Side-chain swaps in a minibinder modelled against RuvA

The site on RuvA, a bacterial Holliday junction branch migration protein, posed a problem of mixed chemistry. Aromatic and aliphatic side chains lay close to acidic and basic ones, so a binder had to cover nonpolar surface while accommodating charges of both signs.

Target sequence: ANIRSRKVGKFMYEYLKGLVTAVSPYYVVLEVQGVGYQLQVANPYRYTESTTDIVQIYVYQAVRDTDITLFGFYDLDEKQIFQKLISVSGIG

Starting minibinder, 70 residues: DNPKEVAKEIVEQFKGMSLESAKKAYKDSVGPAFYVVEDNPEEKEKLSKFVKPLYKEYLKILEEKEKEEQ

Computed backbone of the complex, before any changes:
Amino acid sequence: ANIRSRKVGKFMYEYLKGLVTAVSPYYVVLEVQGVGYQLQVANPYRYTESTTDIVQIYVYQAVRDTDITLFGFYDLDEKQIFQKLISVSGIG
Amino acid sequence: DNPKEVAKEIVEQFKGMSLESAKKAYKDSVGPAFYVVEDNPEEKEKLSKFVKPLYKEYLKILEEKEKEEQ
Repeated sequence: ANIRSRKVGKFMYEYLKGLVTAVSPYYVVLEVQGVGYQLQVANPYRYTESTTDIVQIYVYQAVRDTDITLFGFYDLDEKQIFQKLISVSGIG
Repeated sequence: DNPKEVAKEIVEQFKGMSLESAKKAYKDSVGPAFYVVEDNPEEKEKLSKFVKPLYKEYLKILEEKEKEEQ
């Protein structure tokens, strides 16, 4: 495996702000400036489709050999816990 | 890393979070973390051993704070 790619400084999404345009069993779609981002979330039904309510979803881009996944976190506290968990495993 | 110290760091960053919201936030963070380390056995093992002790210390601090606020 290429461990160096996980330690190279890259631009990462901190969060995205936009409209929730779809809610599915495993993900939501957040539309930002005309672009629909598919965000994998633990509980998609915390989100409600809206044409007017701007929602901020915190993001982590996970890159694997077989896919790229954008994880969405309901709030900053949830993402910070996630970041601590991966830090103690040795990724950070 | 020390689970007690890491839990303290996490809780110190919170603002006005209920105990139930804090439990949900932790549980929802675990899956993504395991996804990220899934292909590295050493990292996966380390995370597996750390998740439960960390949650225990995390809840301990949060429950203490809730009692102080009542």

All structures were models, and every gain, loss or retention of binding was assessed by computation rather than measurement. A script chose the swaps, all in the binder, and each mutant was built on and compared with the template, the best design up to that point.

In the starting model, the binder's first helix lay along target D77, Q80, I81 and K84. Its second helix ran from target R46 and E78 across F71, F73 and F82, and its third met target L85, V88 and S89.

D1M+P32A lowered computed binding. Binder P32, in the second helix, had rested against target F71, F73 and F82, and the smaller alanine no longer reached F73. The new N-terminal methionine touched target K84, while binder Q13 and V36 lost contact with target Q80 and I86, respectively. Poorer coverage of the aromatic patch was a plausible cause, although the swaps were not separated. The starting design remained the template.

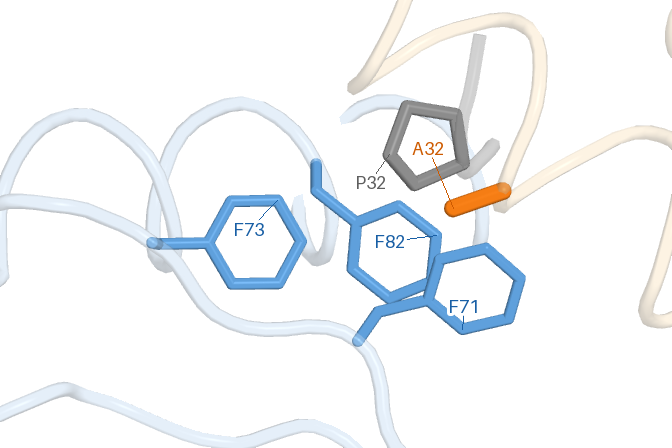
P32A beside target F71, F73 and F82, with the old side chain in gray, the new one in orange and target residues in blue. Only one of the repeated predictions is pictured each time, with dashes for its possible hydrogen bonds; the description keeps to bonds found in a majority of the models.

E9V+D28Q+L47Y was predicted to destabilize the complex severely, and no reliable binding arrangement emerged. In the template, binder E9 and D28 formed salt bridges with target K84 and R46, respectively, though D28 also sat near the like charge of target E78. Binder L47 lay against target L85. The mutant removed both acids and put a bulky polar ring in place of the leucine; any of these changes could have contributed. It was discarded.

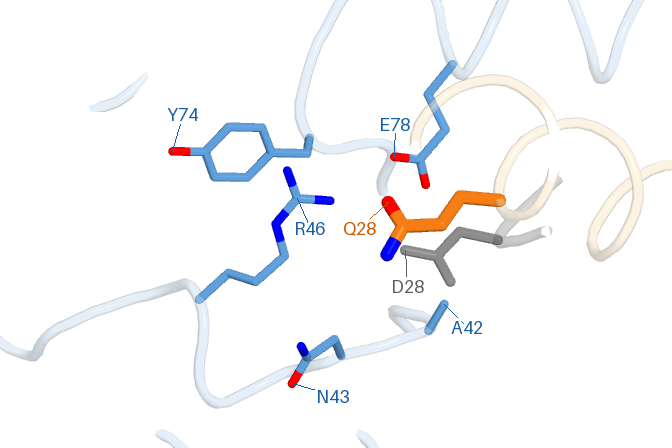
D28Q, overlaid on the template's pose, with target A42, N43, R46, Y74 and E78.

With V30K+F50L, predicted affinity fell steeply and the binder could not be placed with confidence. Binder V30, in the second helix, had grazed target L85, and F50, in the third, had covered target V88. A charge beside a leucine and the loss of a broad aromatic face may both have disrupted this nonpolar region. Neither swap was kept.

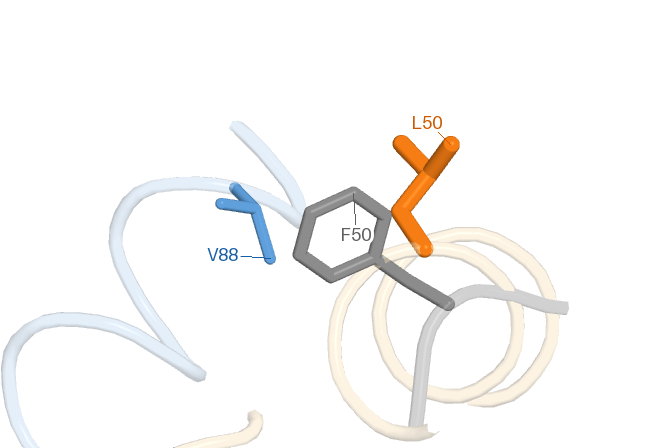
F50L, superimposed on the template's pose, next to target V88.

V6I+E43D left computed binding about the same. Isoleucine preserved the first helix's contact with target K84, and aspartate preserved the third helix's contact with target S89. Both swaps conserved chemical character, and a methylene more or less appeared to matter little. The template stood.

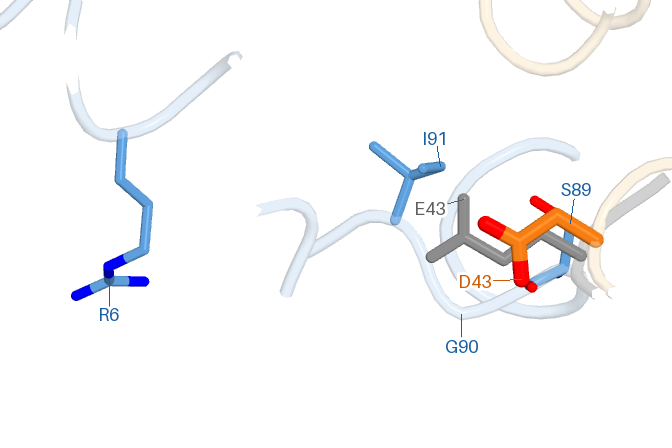
E43D with target R6, S89, G90 and I91.

Computed binding went down sharply for E43P+L47V+F50Q, which yielded no dependable model of the complex. These third-helix positions had met target S89, L85 and V88, respectively. Proline can disturb a helix, valine has less reach than leucine, and glutamine is a polar substitute for phenylalanine, so the helix may have lost both shape and nonpolar surface. The mutant was set aside.

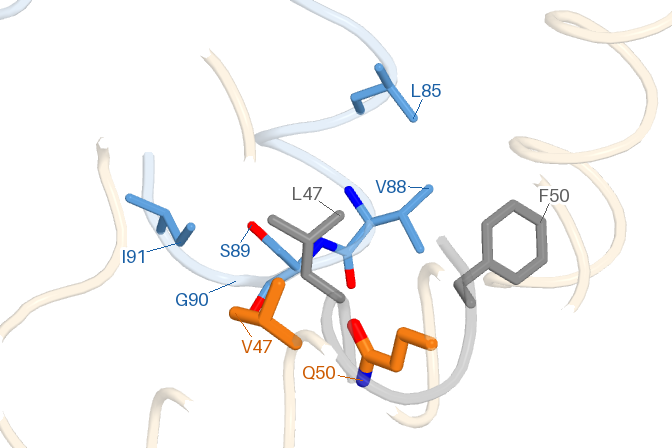
F50Q and L47V with target L85, V88, S89, G90 and I91.

L54S+Y58M decreased predicted affinity. Farther along the third helix, binder L54 had brushed target L85 and Y58 had leaned on target I81; neither replacement held a steady contact. The original side chains probably helped to enclose these aliphatic residues and may also have supported the binder's own core. Both were retained.

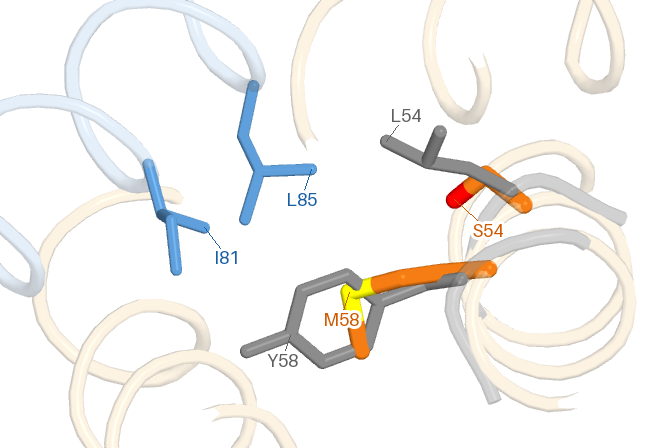
Y58M and L54S near target I81 and L85.

I10E+N40Q was predicted to weaken the complex greatly, leaving its geometry uncertain. Binder I10, in the first helix, had nestled against target I81 and K84, whereas the loop residue N40 had no consistent partner. The glutamate was therefore the likelier cause, since burying a carboxylate beside isoleucine is costly even with a lysine nearby. The template was unchanged.

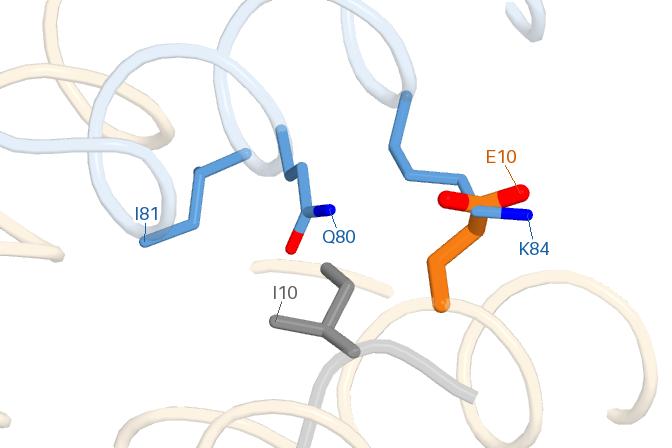
I10E, placed on the template's pose, with target Q80, I81 and K84.

F14M+F50Y had little net effect on predicted affinity. Binder F14 had contacted target D77 and I81, but methionine only skimmed I81. Tyrosine at position 50 kept target V88 and added L85. Nearby, binder E9 lost its salt bridge, Q13 traded target Q80 for a hydrogen bond to D77, I10 gained target L85 and Y26 lost target I81. Set against the leucine and glutamine mutants, this suggested that an aromatic ring suited position 50. The swaps were not adopted.

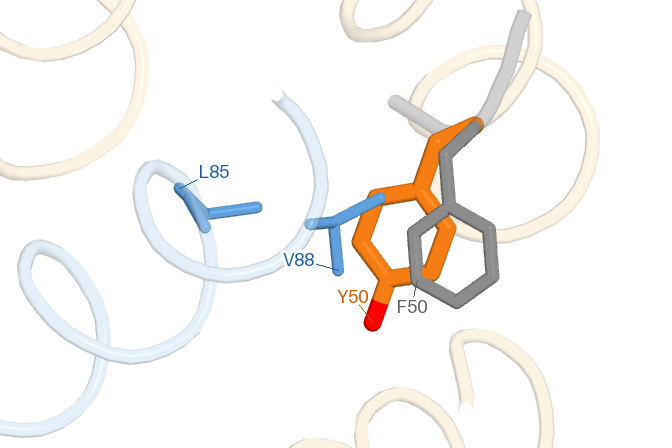
F50Y alongside target L85 and V88.

For N40D+E43G, computed binding was essentially unchanged. The new loop aspartate reached target I91, while glycine at position 43 retained only a trace of the contact with target S89. Either these effects offset each other or the glutamate had contributed little. The starting design continued as the template.

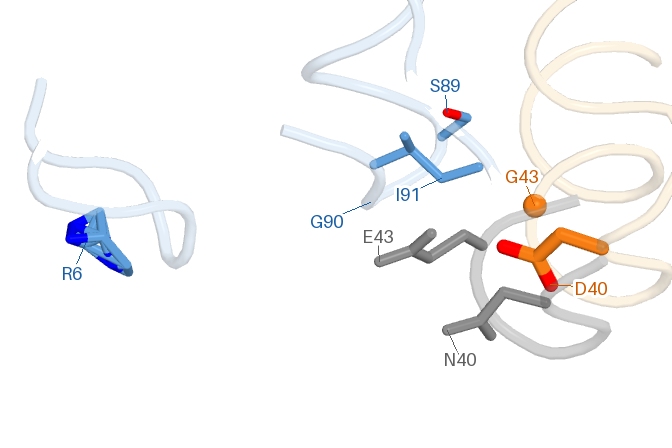
E43G and N40D with target R6, S89, G90 and I91.

M17N+P32Y+K46F also left predicted affinity roughly level. Tyrosine at position 32 kept the proline's aromatic partners, extended to target V41, A42 and E78, and hydrogen-bonded to the backbone of target A42 and G72. Binder F46 met target V88, G90 and I91 in place of S89. Asparagine lost the methionine's contact with target D77, although the neighboring binder backbone gained hydrogen bonds to it. Binder F14 and A33 lost target I81 and F82, respectively, which may have cancelled the gains. Nothing was carried forward.

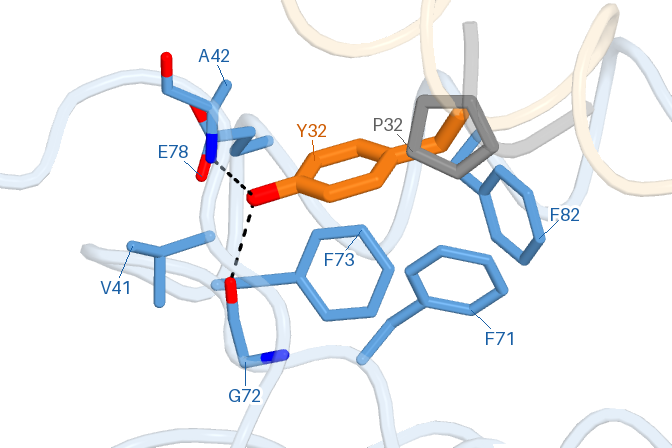
P32Y among target V41, A42, F71, G72, F73, E78 and F82.

A large drop in computed binding followed A33K+E38D, and no trustworthy pose was obtained. Binder A33 had fitted against target F82 and L85, a nonpolar setting that probably could not accept a long, charged lysine. Shortening the loop residue E38 may also have strained its salt bridge with target R64. The mutant was dropped.

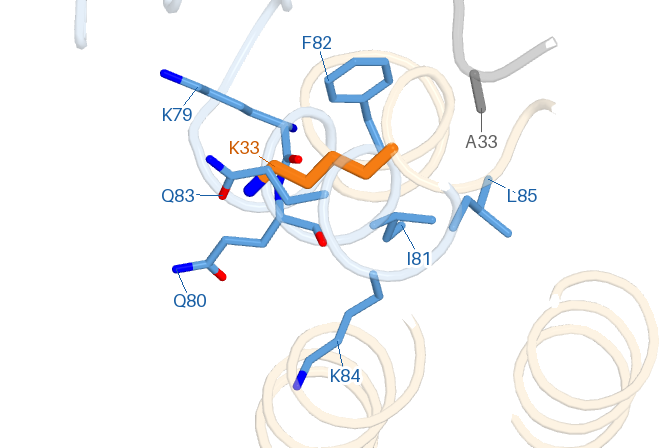
A33K, overlaid on the template's pose, beside the target segment from K79 to L85.

K27F+P32L increased predicted affinity. Leucine kept target F71, F73 and F82 and reached V41 and A42 as well, whereas position 27 had no steady target contact before or after. The first helix's contacts also shifted: I10 moved from target I81 to L85, Q13 hydrogen-bonded to target D77, and E9 touched target K84 without a salt bridge. Fuller nonpolar filling by leucine was the most direct explanation, though removing a helical proline or an indirect effect of F27 could have helped. This mutant became the template.

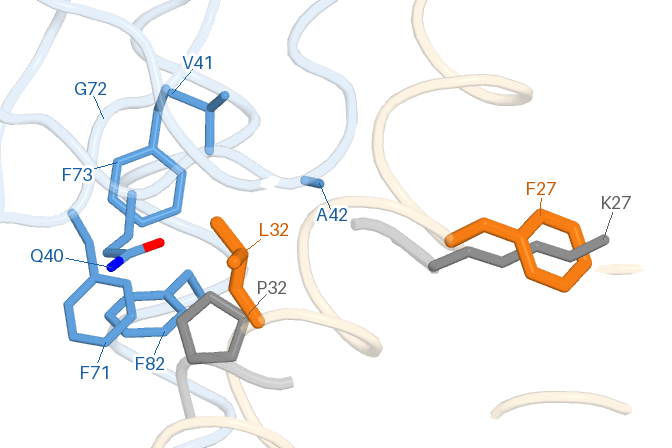
P32L and K27F with target Q40, V41, A42, F71, G72, F73 and F82.

E43G+L47Y made computed binding go down steeply. Binder E43 had contacted target S89 and I91, but glycine scarcely met G90 and I91. Tyrosine abandoned the leucine's partner, target L85, and only grazed I91, while binder V36 moved from target I91 to I86. Because E43G had been tolerated alongside N40D on the earlier template, L47Y was the stronger suspect, perhaps because its ring did not fit beside target L85. Neither swap was retained.

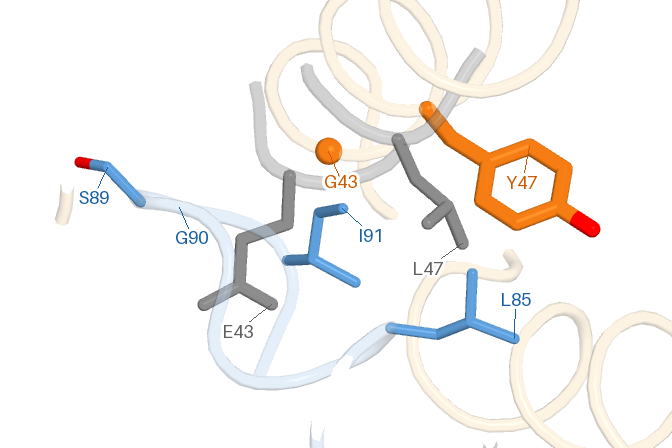
E43G and L47Y with target L85, S89, G90 and I91.

K24H+V36A was predicted to stabilize the complex. Binder K24, in the second helix, had held its positive charge close to target R46; the largely neutral histidine kept the contact and presumably relieved the repulsion. Alanine at position 36 stayed against target F71 and F82 but gave up I91. Binder S21 gained a hydrogen bond to target D75, and A25 lost contact with target E78. The share of each swap was unresolved, and both entered the template.

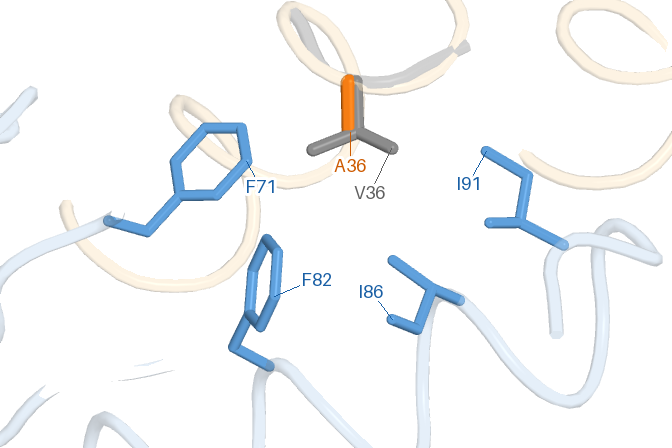
V36A with target F71, F82, I86 and I91.

Computed binding held about steady with M17L+E43R+K46Q. Leucine preserved the loop's contact with target D77, and glutamine stayed against target S89. Arginine at position 43 hydrogen-bonded to the backbone of target S89 and touched G90. Binder Y35 gained target Q40, but the bond from binder S21 to target D75 disappeared. Position 43 thus appeared to tolerate either charge. The template was kept.

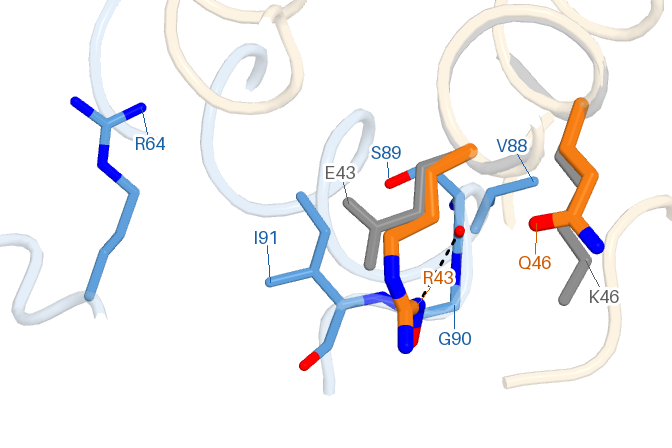
E43R and K46Q with target R64, V88, S89, G90 and I91.

D1Q+S29A+K46R raised predicted affinity. Alanine at position 29, in the second helix, gave up the serine's hydrogen bond to the backbone of target E78 but remained against I81 and F82. The binder's new R46 added a hydrogen bond to the backbone of target S89, which lysine had merely touched. Position 1 lost a faint contact with target S87, and binder I10 lost target L85. A helix-favoring methyl group in nonpolar surroundings and the new backbone bond were both plausible contributors. The mutant became the template.

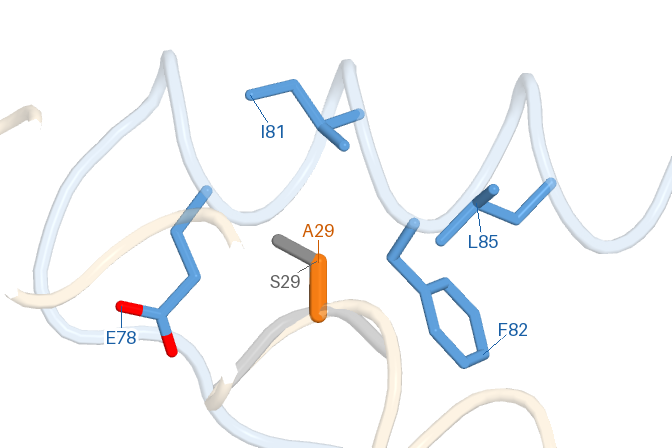
S29A with target E78, I81, F82 and L85.

F14Y+L32E decreased predicted affinity. Tyrosine lost the contact that binder F14 had made with target I81, although binder I10 regained target L85. Glutamate kept the leucine's neighbors and added hydrogen bonds to target Q40 and the backbone of A42. These bonds may not have repaid the cost of placing a charge among phenylalanines, but the loss at position 14 could also have been responsible. Both swaps were rejected.

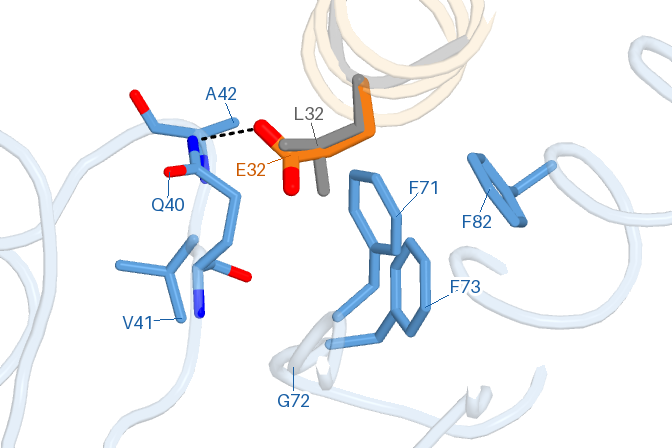
L32E with target Q40, V41, A42, F71, G72, F73 and F82.

The best design overall carried D1Q+K24H+K27F+S29A+P32L+V36A+K46R. Its computed binding was far stronger than that of the starting design, and its interface was modelled with confidence.

Final sequence: QNPKEVAKEIVEQFKGMSLESAKHAYFDAVGLAFYAVEDNPEEKERLSKFVKPLYKEYLKILEEKEKEEQ

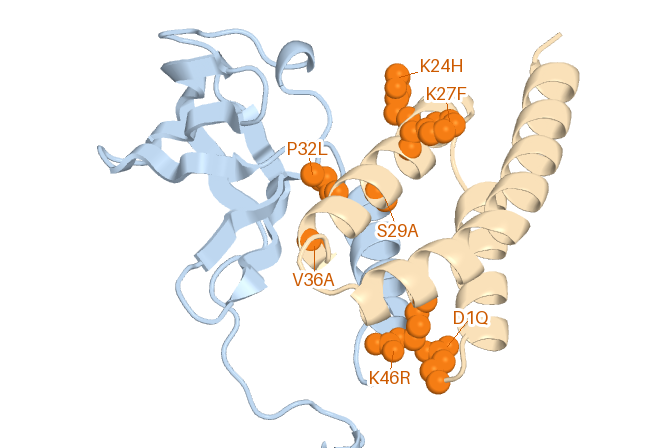
The whole final complex, with the target in pale blue, the binder in pale orange and side chains that differ from the start as orange spheres.

Since the swaps were always made in groups, the preferences of individual positions remained inferences. The predictions favored a nonpolar face on the binder's second helix, with leucine at position 32 against target V41, A42, F71, F73 and F82, and alanines at 29, 33 and 36 around target F82. Along target I81, K84, L85 and V88, they favored keeping binder I10, F14, V30, L47 and an aromatic ring at 50, together with L54 and Y58. At the polar margins, the favored arrangement set binder H24 and the acidic D28 beside target R46, and gave binder R46 a hydrogen bond to the backbone of target S89. Position 43 accepted several side chains, though the proline-bearing mutant fared badly.

The predictions argued against charges at binder positions 10, 30, 32 and 33, against replacing L47 with tyrosine or valine, and against removing the ring at 50. Extra hydrogen bonds did not reliably raise computed binding; the favored design covered the target's hydrophobic surface with nonpolar side chains of fitting size and kept its charges at the rim.